# Reading a nanobody interface on a Providencia fimbrial protein

The target is a fimbrial protein from Providencia, possibly a single domain of it.

Target sequence: MTTKKILRIVLLSYFGLTINHAYSYDVLVNITGAVKASTCDLSSNQTKNINLGDIYLSSTGLGGSVGSTSPKADWSISLKCPSNIPVIFIPKGNSYSGQSSVLALDAVDGVATGVGIETEYSMDKNNWKALTLNVRNEIINSVKSEGDIHIFMRGYYKQINEKVTPGFANASMTIDIVYQ

The binder is a 126-residue nanobody, numbered sequentially rather than by an antibody scheme.

Starting design: QVQLQESGGGLVQAGGSLRLSCAASGGTSRLYSMAWFRQAPGKAREFAAGIYLGNGRTDYEDSVKGRFTISRDNAKNTMYLQMNSLKPEDTAVYYCAADGSEYGSVLDDEPLYDYWGKGTQVTVSS

Backbone model:
């Protein structure tokens, strides 16, 4: 057995052990970024002060029959949205029992009775749908193009009882806007 | 189709007065409200004053209340903005706007207005 053969065997064994430990080093790949929810920016005022005016009771308008309404006051909510997200309103407020779209008036001395406030929305000012209080209302199924969106709103007094008594007729509602 | 034409803009010294006019034509009997909006350089357009054409009720932005007066001449289909005690911060392009699409609207809500004039420049020097 020649000394050259023994030296070759020892070198191969040494390389085998050294190579196995050396191959424990890795290339560090640093991957950074963020996963963010898509939302709209509110570009209109967060507080809307809507004046429905002084409404005089009559047999042909508010004060006539259940379901009669006052003249409607219009406003809008403006958003700046990415594409491909839904827009959902959750209007929060006290409703009358059995009247899920009718916001109750503030309970103060001298409040009007037999009326509340109904709010409708439209994307085109032609097709109006009532907002149901305290539930999800799908305003937009999916935003088609990134940009400005105007959601048209209108509010009015609605007669909910056969008898209406005059009085203060104020209320407030918050609208939670969600995107899922 | 309703058309709106502003006039009466110009250069005025601080503390001075201007009267803007907005002449409306083309089916003006269907208008519910009219307003003035203004846009300062590099800023968003903002409400200044508005009027309901049926009952004459008005609304004003807080910064112009008591200094500006909106009015309409029923016979001439012309809306006016009397601007008194002018300040350098009143410098803007003033736009006339009209709403013909809805009954009983909020006056300060810019997206509700269907018809717009080209604007008239108001410059208030110190």
């Amino acid at each position: 057995m020649t000394t050259k053969k023994i030296l070759r065997i020892v070198l191969l064994s040494y390389f085998g052990l050294t190579i196995n430990h050396a191959y424990s080093y890795d290339v560090l790949v640093n991957i950074t970024g963020a996963v963010k929810a898509s939302t709209c920016d509110l570009s209109s005022n967060q507080t809307k002060n809507i004046n429905l005016g002084d409404i005089y009771l009559s047999s042909t308008g508010l004060g006539g029959s259940v379901g009669s309404t006052s003249p409607k006051a219009d406003w809008s909510i403006s958003l700046k949205c990415p594409s491909n997200i839904p827009v959902i309103f959750i209007p929060k407020g006290n409703s009358y029992s059995g009247q899920s779209s009718v916001l109750a008036l503030d309970a103060v001395d001298g409040v009007a009775t037999g009326v509340g406030i109904e709010t409708e929305y439209s994307m085109d000012k032609n097709n109006w749908k009532a907002l149901t209080l305290n539930v999800r209302n799908e305003i937009i199924n999916s935003v088609k193009s990134e940009g400005d969106i105007h959601i048209f709103m209108r509010g009015y007094y609605k007669q909910i009882n056969e008898k209406v008594t005059p009085g203060f007729a104020n209320a407030s509602m918050t609208i939670d806007i969600v995107y899922q | 189709q309703v058309q709106l034409q502003e006039s009466g803009g110009g250069l005025v010294q601080a503390g001075g007065s201007l009267r803007l006019s907005c002449a409306a034509s083309g089916g003006t009997s269907r208008l519910y409200s009219m307003a003035w909006f203004r846009q300062a350089p590099g800023k968003a357009r903002e409400f200044a004053a508005g009027i309901y054409l049926g009952n004459g009720r008005t609304d004003y932005e807080d910064s112009v209340k008591g200094r500006f007066t909106i009015s309409r001449d029923n016979a001439k289909n012309t809306m006016y903005l009397q601007m008194n005690s002018l300040k350098p911060e009143d410098t803007a392009v003033y736009y006339c706007a009209a709403d013909g699409s809805e009954y009983g609207s909020v006056l300060d809500d810019e997206p509700l207005y269907d018809y717009w004039g080209k604007g008239t420049q108001v410059t208030v020097s110190s």

The site spans target strand residues A73 to S76, S78, H150, F152 and R154, with loop residues K48 to N51, K72 and K125. The starting nanobody meets it through CDR3. All structures and binding effects here are computed from models, not measured. Each design modifies the current lead, the best so far.

## 1. V106P + P111L + D114S

With V106P + P111L + D114S, predicted binding is weaker, and the starting design stays. In it, binder V106 packs on target W75 and hydrogen-bonds to the target D74 backbone, binder P111 rests on target H150, and binder D114 pairs with target K125. Proline lacks a backbone NH and serine lacks charge, but the variant has no reliable pose to show which loss matters.

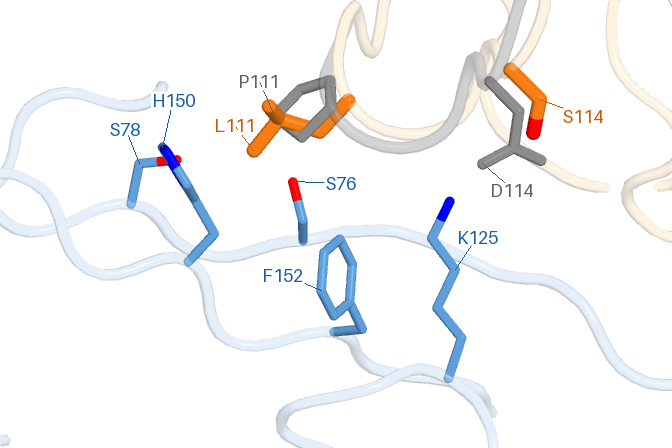
P111L + D114S near target K125, H150 and F152, with old side chains gray, new ones orange and target residues blue. Dashes in these pictures mark polar contacts in a single prediction; some don't hold up in repeat predictions, and the text doesn't count them.

## 2. S105A + V106L

S105A + V106L ranks higher and becomes the current lead. Both new side chains pack on target I50, with the alanine also reaching target A73 and the leucine leaving target W75. Backbone bonding to target D74 shifts from binder G104 and V106 to A105. Nonpolar contact with I50 plausibly helps, though neither replacement is tested alone.

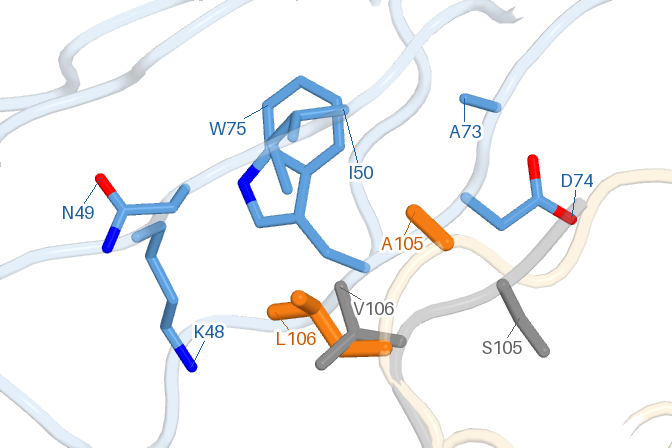
S105A + V106L near target I50, A73 and D74, with the old binder laid onto the new pose.

## 3. S101A + E102H

Predicted affinity rises with S101A + E102H, and both are kept. Binder position 101 gives up a hydrogen bond to target D74, and binder Y103 leaves target P71 and K72. Unlike the idle glutamate, binder H102 packs on target D74 and K125 and bonds to the K125 backbone. Removing a negative charge near D74 may also help.

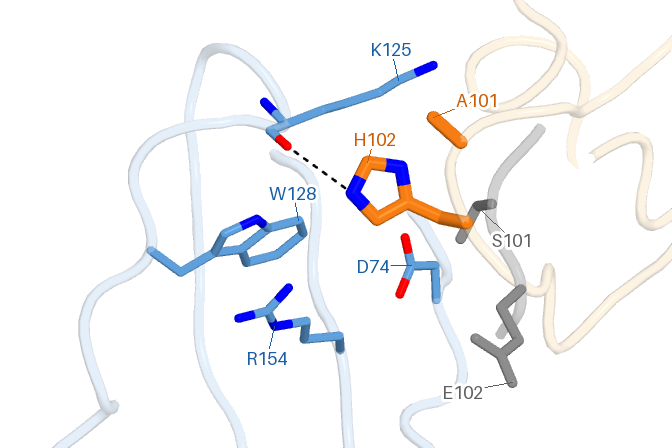
S101A + E102H near target D74 and K125, with the old binder laid onto the new pose.

## 4. H102W + L112F

H102W + L112F is computed to be strongly unfavorable and is discarded. In the current lead, binder H102 and L112 both touch target D74 and K125, and L112 also packs on target W75 and F152. Larger rings may crowd this area, but no dependable pose emerges to check that.

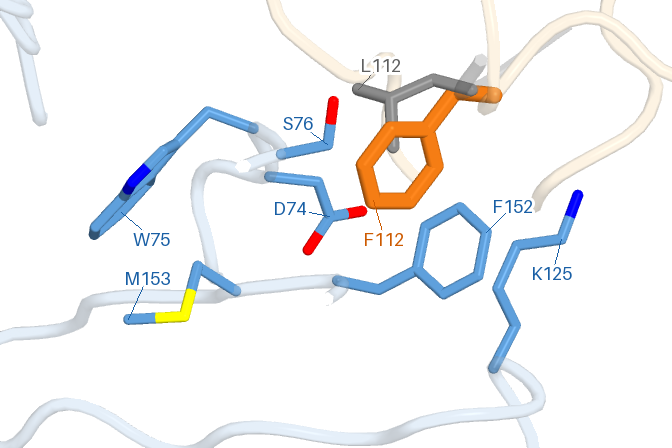
L112F near target D74, W75, K125 and F152.

## 5. D109L

D109L ranks much lower, so the aspartate stays. Binder D109 packs on target W75 and S76 and hydrogen-bonds to both the side chain and backbone of S76. The variant cannot be placed with confidence. Leucine is similar in size but has no side-chain acceptor, suggesting that polar bonding matters here.

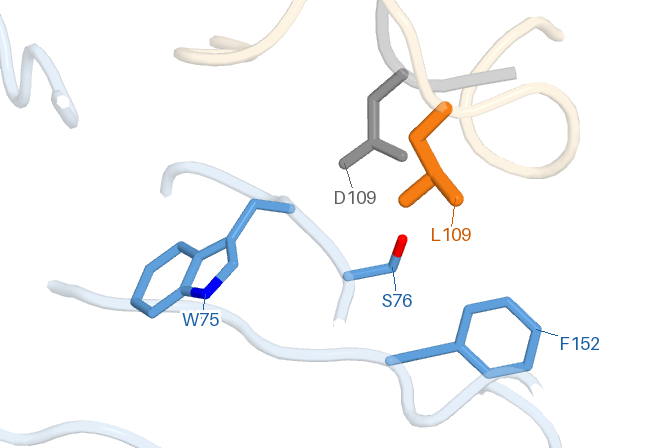
D109L near target W75, S76 and F152.

## 6. G104S

Predicted binding is stronger with G104S, which joins the current lead. Glycine and serine alike only graze target D74, so the contacts do not explain the gain.

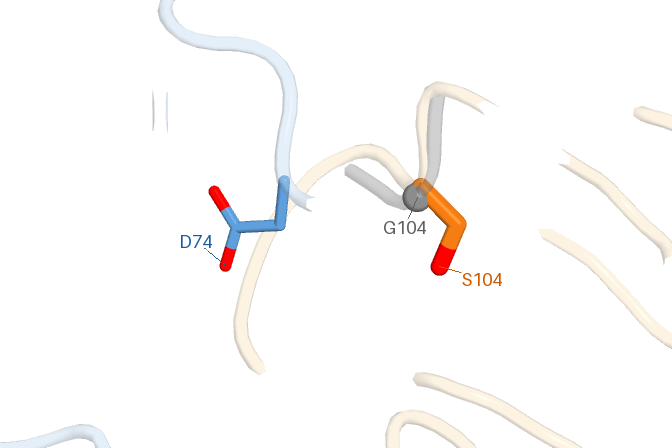
G104S beside target D74.

## 7. D109A + D114N

With D109A + D114N, predicted affinity falls sharply, and neither is kept. Alanine cannot supply the side-chain hydrogen bonding to target S76, and neutral asparagine cannot form the salt bridge with target K125. Either loss could contribute, and the pose is too uncertain to interpret.

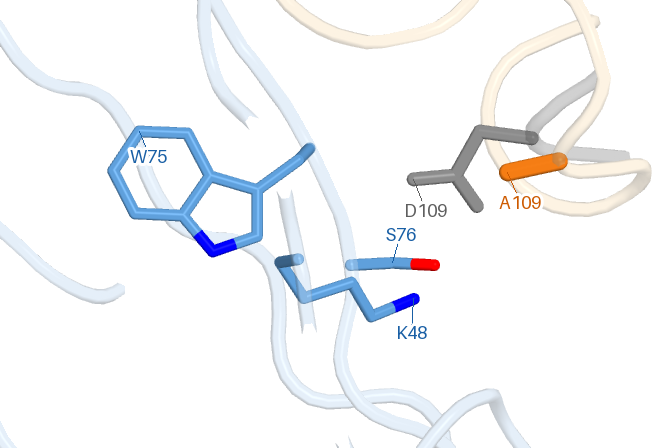
D109A near target K48, W75 and S76, with the variant laid onto the earlier design's pose.

## 8. Y103P

Y103P ranks lower and is dropped. Binder position 103 keeps its backbone hydrogen bond with target D74 but stops packing on target A73, while binder H102 gains a bond to D74. The lost packing or proline's restricted backbone may outweigh that addition.

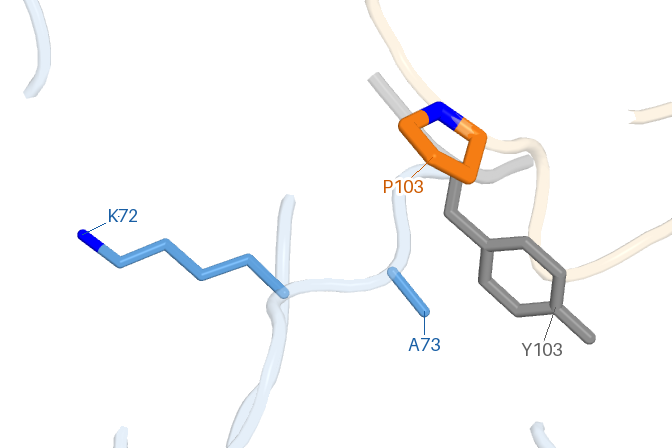
Y103P near target K72 and A73.

## 9. Y32K + S33I + S104G

Y32K + S33I + S104G is computed to be favorable, and all are carried forward. Neither CDR1 position, 32 or 33, holds a steady target contact before or after. The restored glycine skims target N51 and K72 to D74.

Elsewhere, CDR3 contacts shift. Binder D99 gains a salt bridge with target K125, binder A101 packs on target D74, and binder H102 packs on target K72. Binder Y103 releases target A73 and D74, and binder A105 leaves target I50. Since serine was favored in design 6, the glycine cannot simply be credited; the CDR1 replacements may act indirectly.

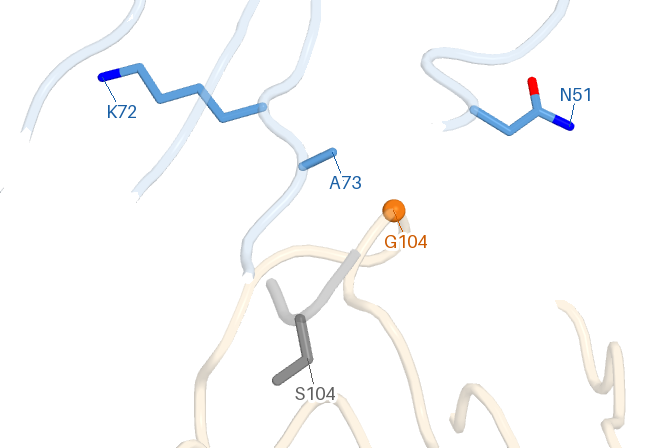
S104G near target N51, K72 and A73, with the old binder laid onto the new pose.

## 10. L112F + D114R

For L112F + D114R, predicted binding is much weaker, and the current lead stands. Binder F112 keeps the leucine's contacts and adds packing on target K125 and F152. However, binder R114 puts a positive charge beside K125 in place of a salt bridge, and binder D109 loses the salt bridge it has in the current lead with target K48. These electrostatic costs probably outweigh any benefit from packing.

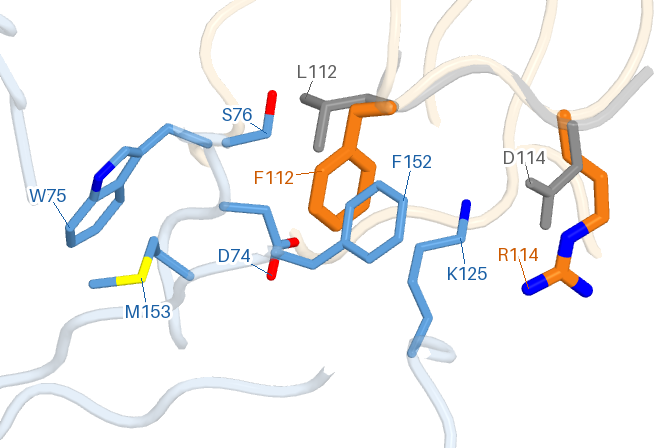
L112F + D114R near target W75, K125 and F152.

## 11. D114I

D114I is computed to be highly unfavorable and is set aside. The salt bridge with target K125 disappears, and isoleucine finds no lasting contact. This lone replacement is the clearest evidence for an acidic side chain at binder position 114.

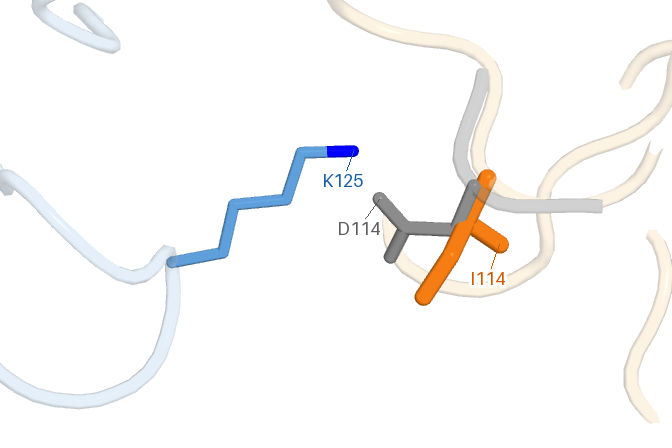
D114I beside target K125.

## 12. D109R + P111L

Predicted affinity falls steeply for D109R + P111L, leaving the current lead unchanged. Arginine replaces the binder acid that engages target K48 and S76, and leucine replaces the proline on target H150. Repulsion from K48 is plausible, though no trustworthy pose confirms it.

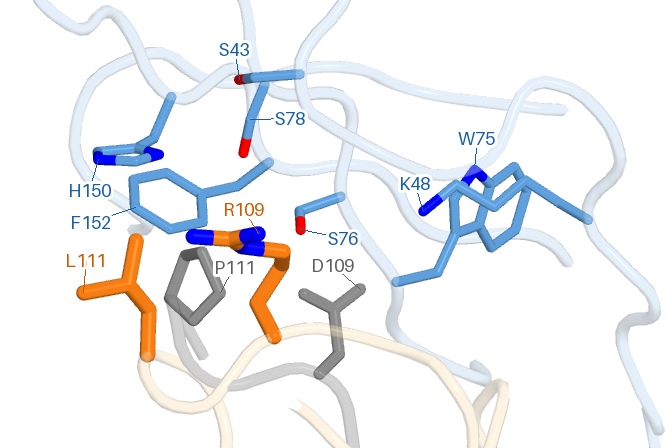
D109R + P111L near target K48, S76 and H150.

## 13. Y103R + P111I

Y103R + P111I ranks far lower and is not retained. The tyrosine only brushes target K72, and the arginine makes similarly faint contact with target D54 and P71 to A73. Binder I111 extends packing from target H150 to S76 and F152, yet binder D109 loses its salt bridge with target K48. Proline may help hold the loop in position for that bridge, although this pair cannot establish it.

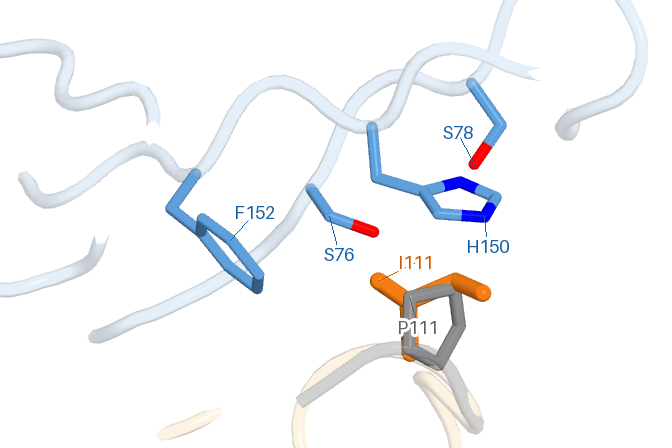
P111I near target S76, H150 and F152.

## 14. L106Y + Y113D

L106Y + Y113D makes predicted binding far weaker, and both are dropped. In the current lead, binder L106 packs on target I50 and W75 and bonds to the target D74 backbone, while binder Y113 hardly reaches target K125. Tyrosine may be too bulky at 106, but the pose is unresolved and the new aspartate could also be responsible.

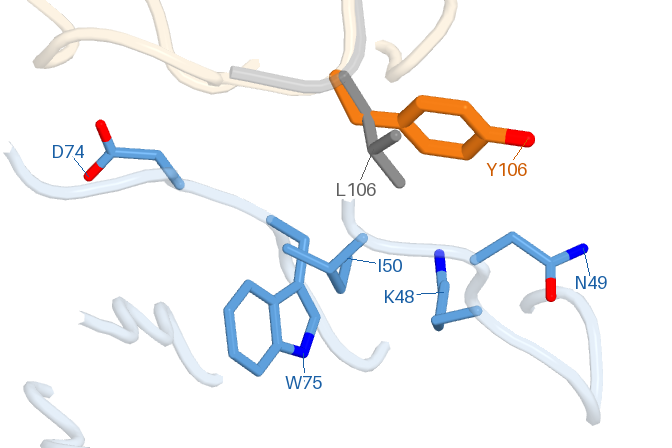
L106Y near target I50, D74 and W75, with the variant laid onto the earlier design's pose.

## 15. Y52A

Y52A ranks higher and enters the current lead. Neither tyrosine nor alanine at this binder CDR2 position touches the target consistently. Contacts offer no explanation, so any effect is presumably indirect.

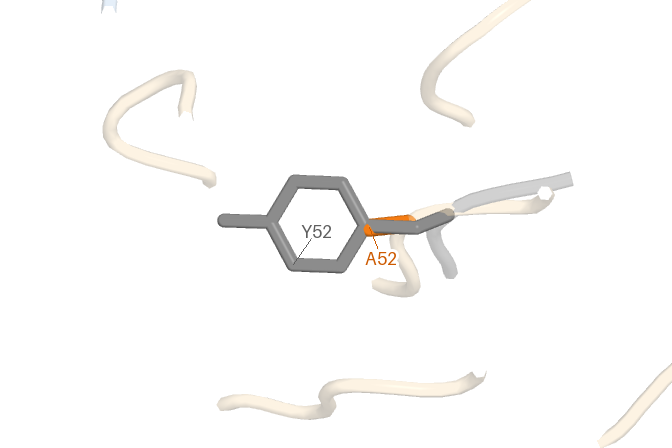
Y52A, with no target residue close enough to draw.

## 16. L106N + D109V

With L106N + D109V, predicted affinity falls heavily, and neither is adopted. A polar amide replaces the binder leucine against target W75, while nonpolar valine replaces the acid serving target K48 and S76. Both seem poorly matched to these partners, and no credible pose results.

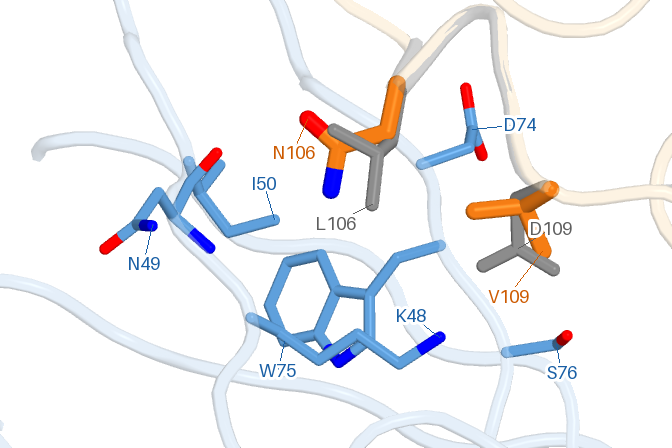
L106N + D109V near target K48, W75 and S76, with the variant laid onto the earlier design's pose.

## The resulting nanobody

Design 15 is the best overall. It carries Y32K + S33I + Y52A + S101A + E102H + S105A + V106L, has a confidently modelled interface, and ranks far higher than the start.

Final sequence: QVQLQESGGGLVQAGGSLRLSCAASGGTSRLKIMAWFRQAPGKAREFAAGIALGNGRTDYEDSVKGRFTISRDNAKNTMYLQMNSLKPEDTAVYYCAADGAHYGALLDDEPLYDYWGKGTQVTVSS

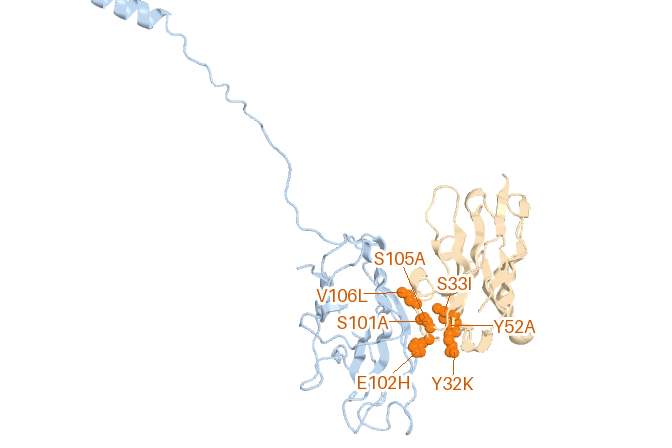
The whole final complex, with the target pale blue, the binder pale orange and side chains that differ from the start as orange spheres.

## What this target wants

The predictions favor CDR3 acids facing the target's lysines. Binder D109 pairs with target K48 and hydrogen-bonds to target S76, while binder D114 and D99 pair with target K125. Every design that replaces D109 or D114 ranks lower, including a lone replacement at each.

Around target D74 and W75, the predictions favor moderately sized side chains. Binder L106 and L112 pack on W75, and L106 bonds to the D74 backbone. Binder A101 and A105 lie against D74, binder H102 adds hydrogen bonds to it, and binder P111 rests on target H150. Support for these residues comes from combined replacements and is less direct. Alanine at binder position 52 is also favored, without steady contact.

The predictions argue against neutral or positive residues at binder positions 109 and 114, and against proline at 103. More tentatively, they disfavor larger rings at 102, 106 and 112, proline or asparagine at 106, and replacing P111. In these models, extra packing does not rescue a design that loses a salt bridge to target K48 or K125.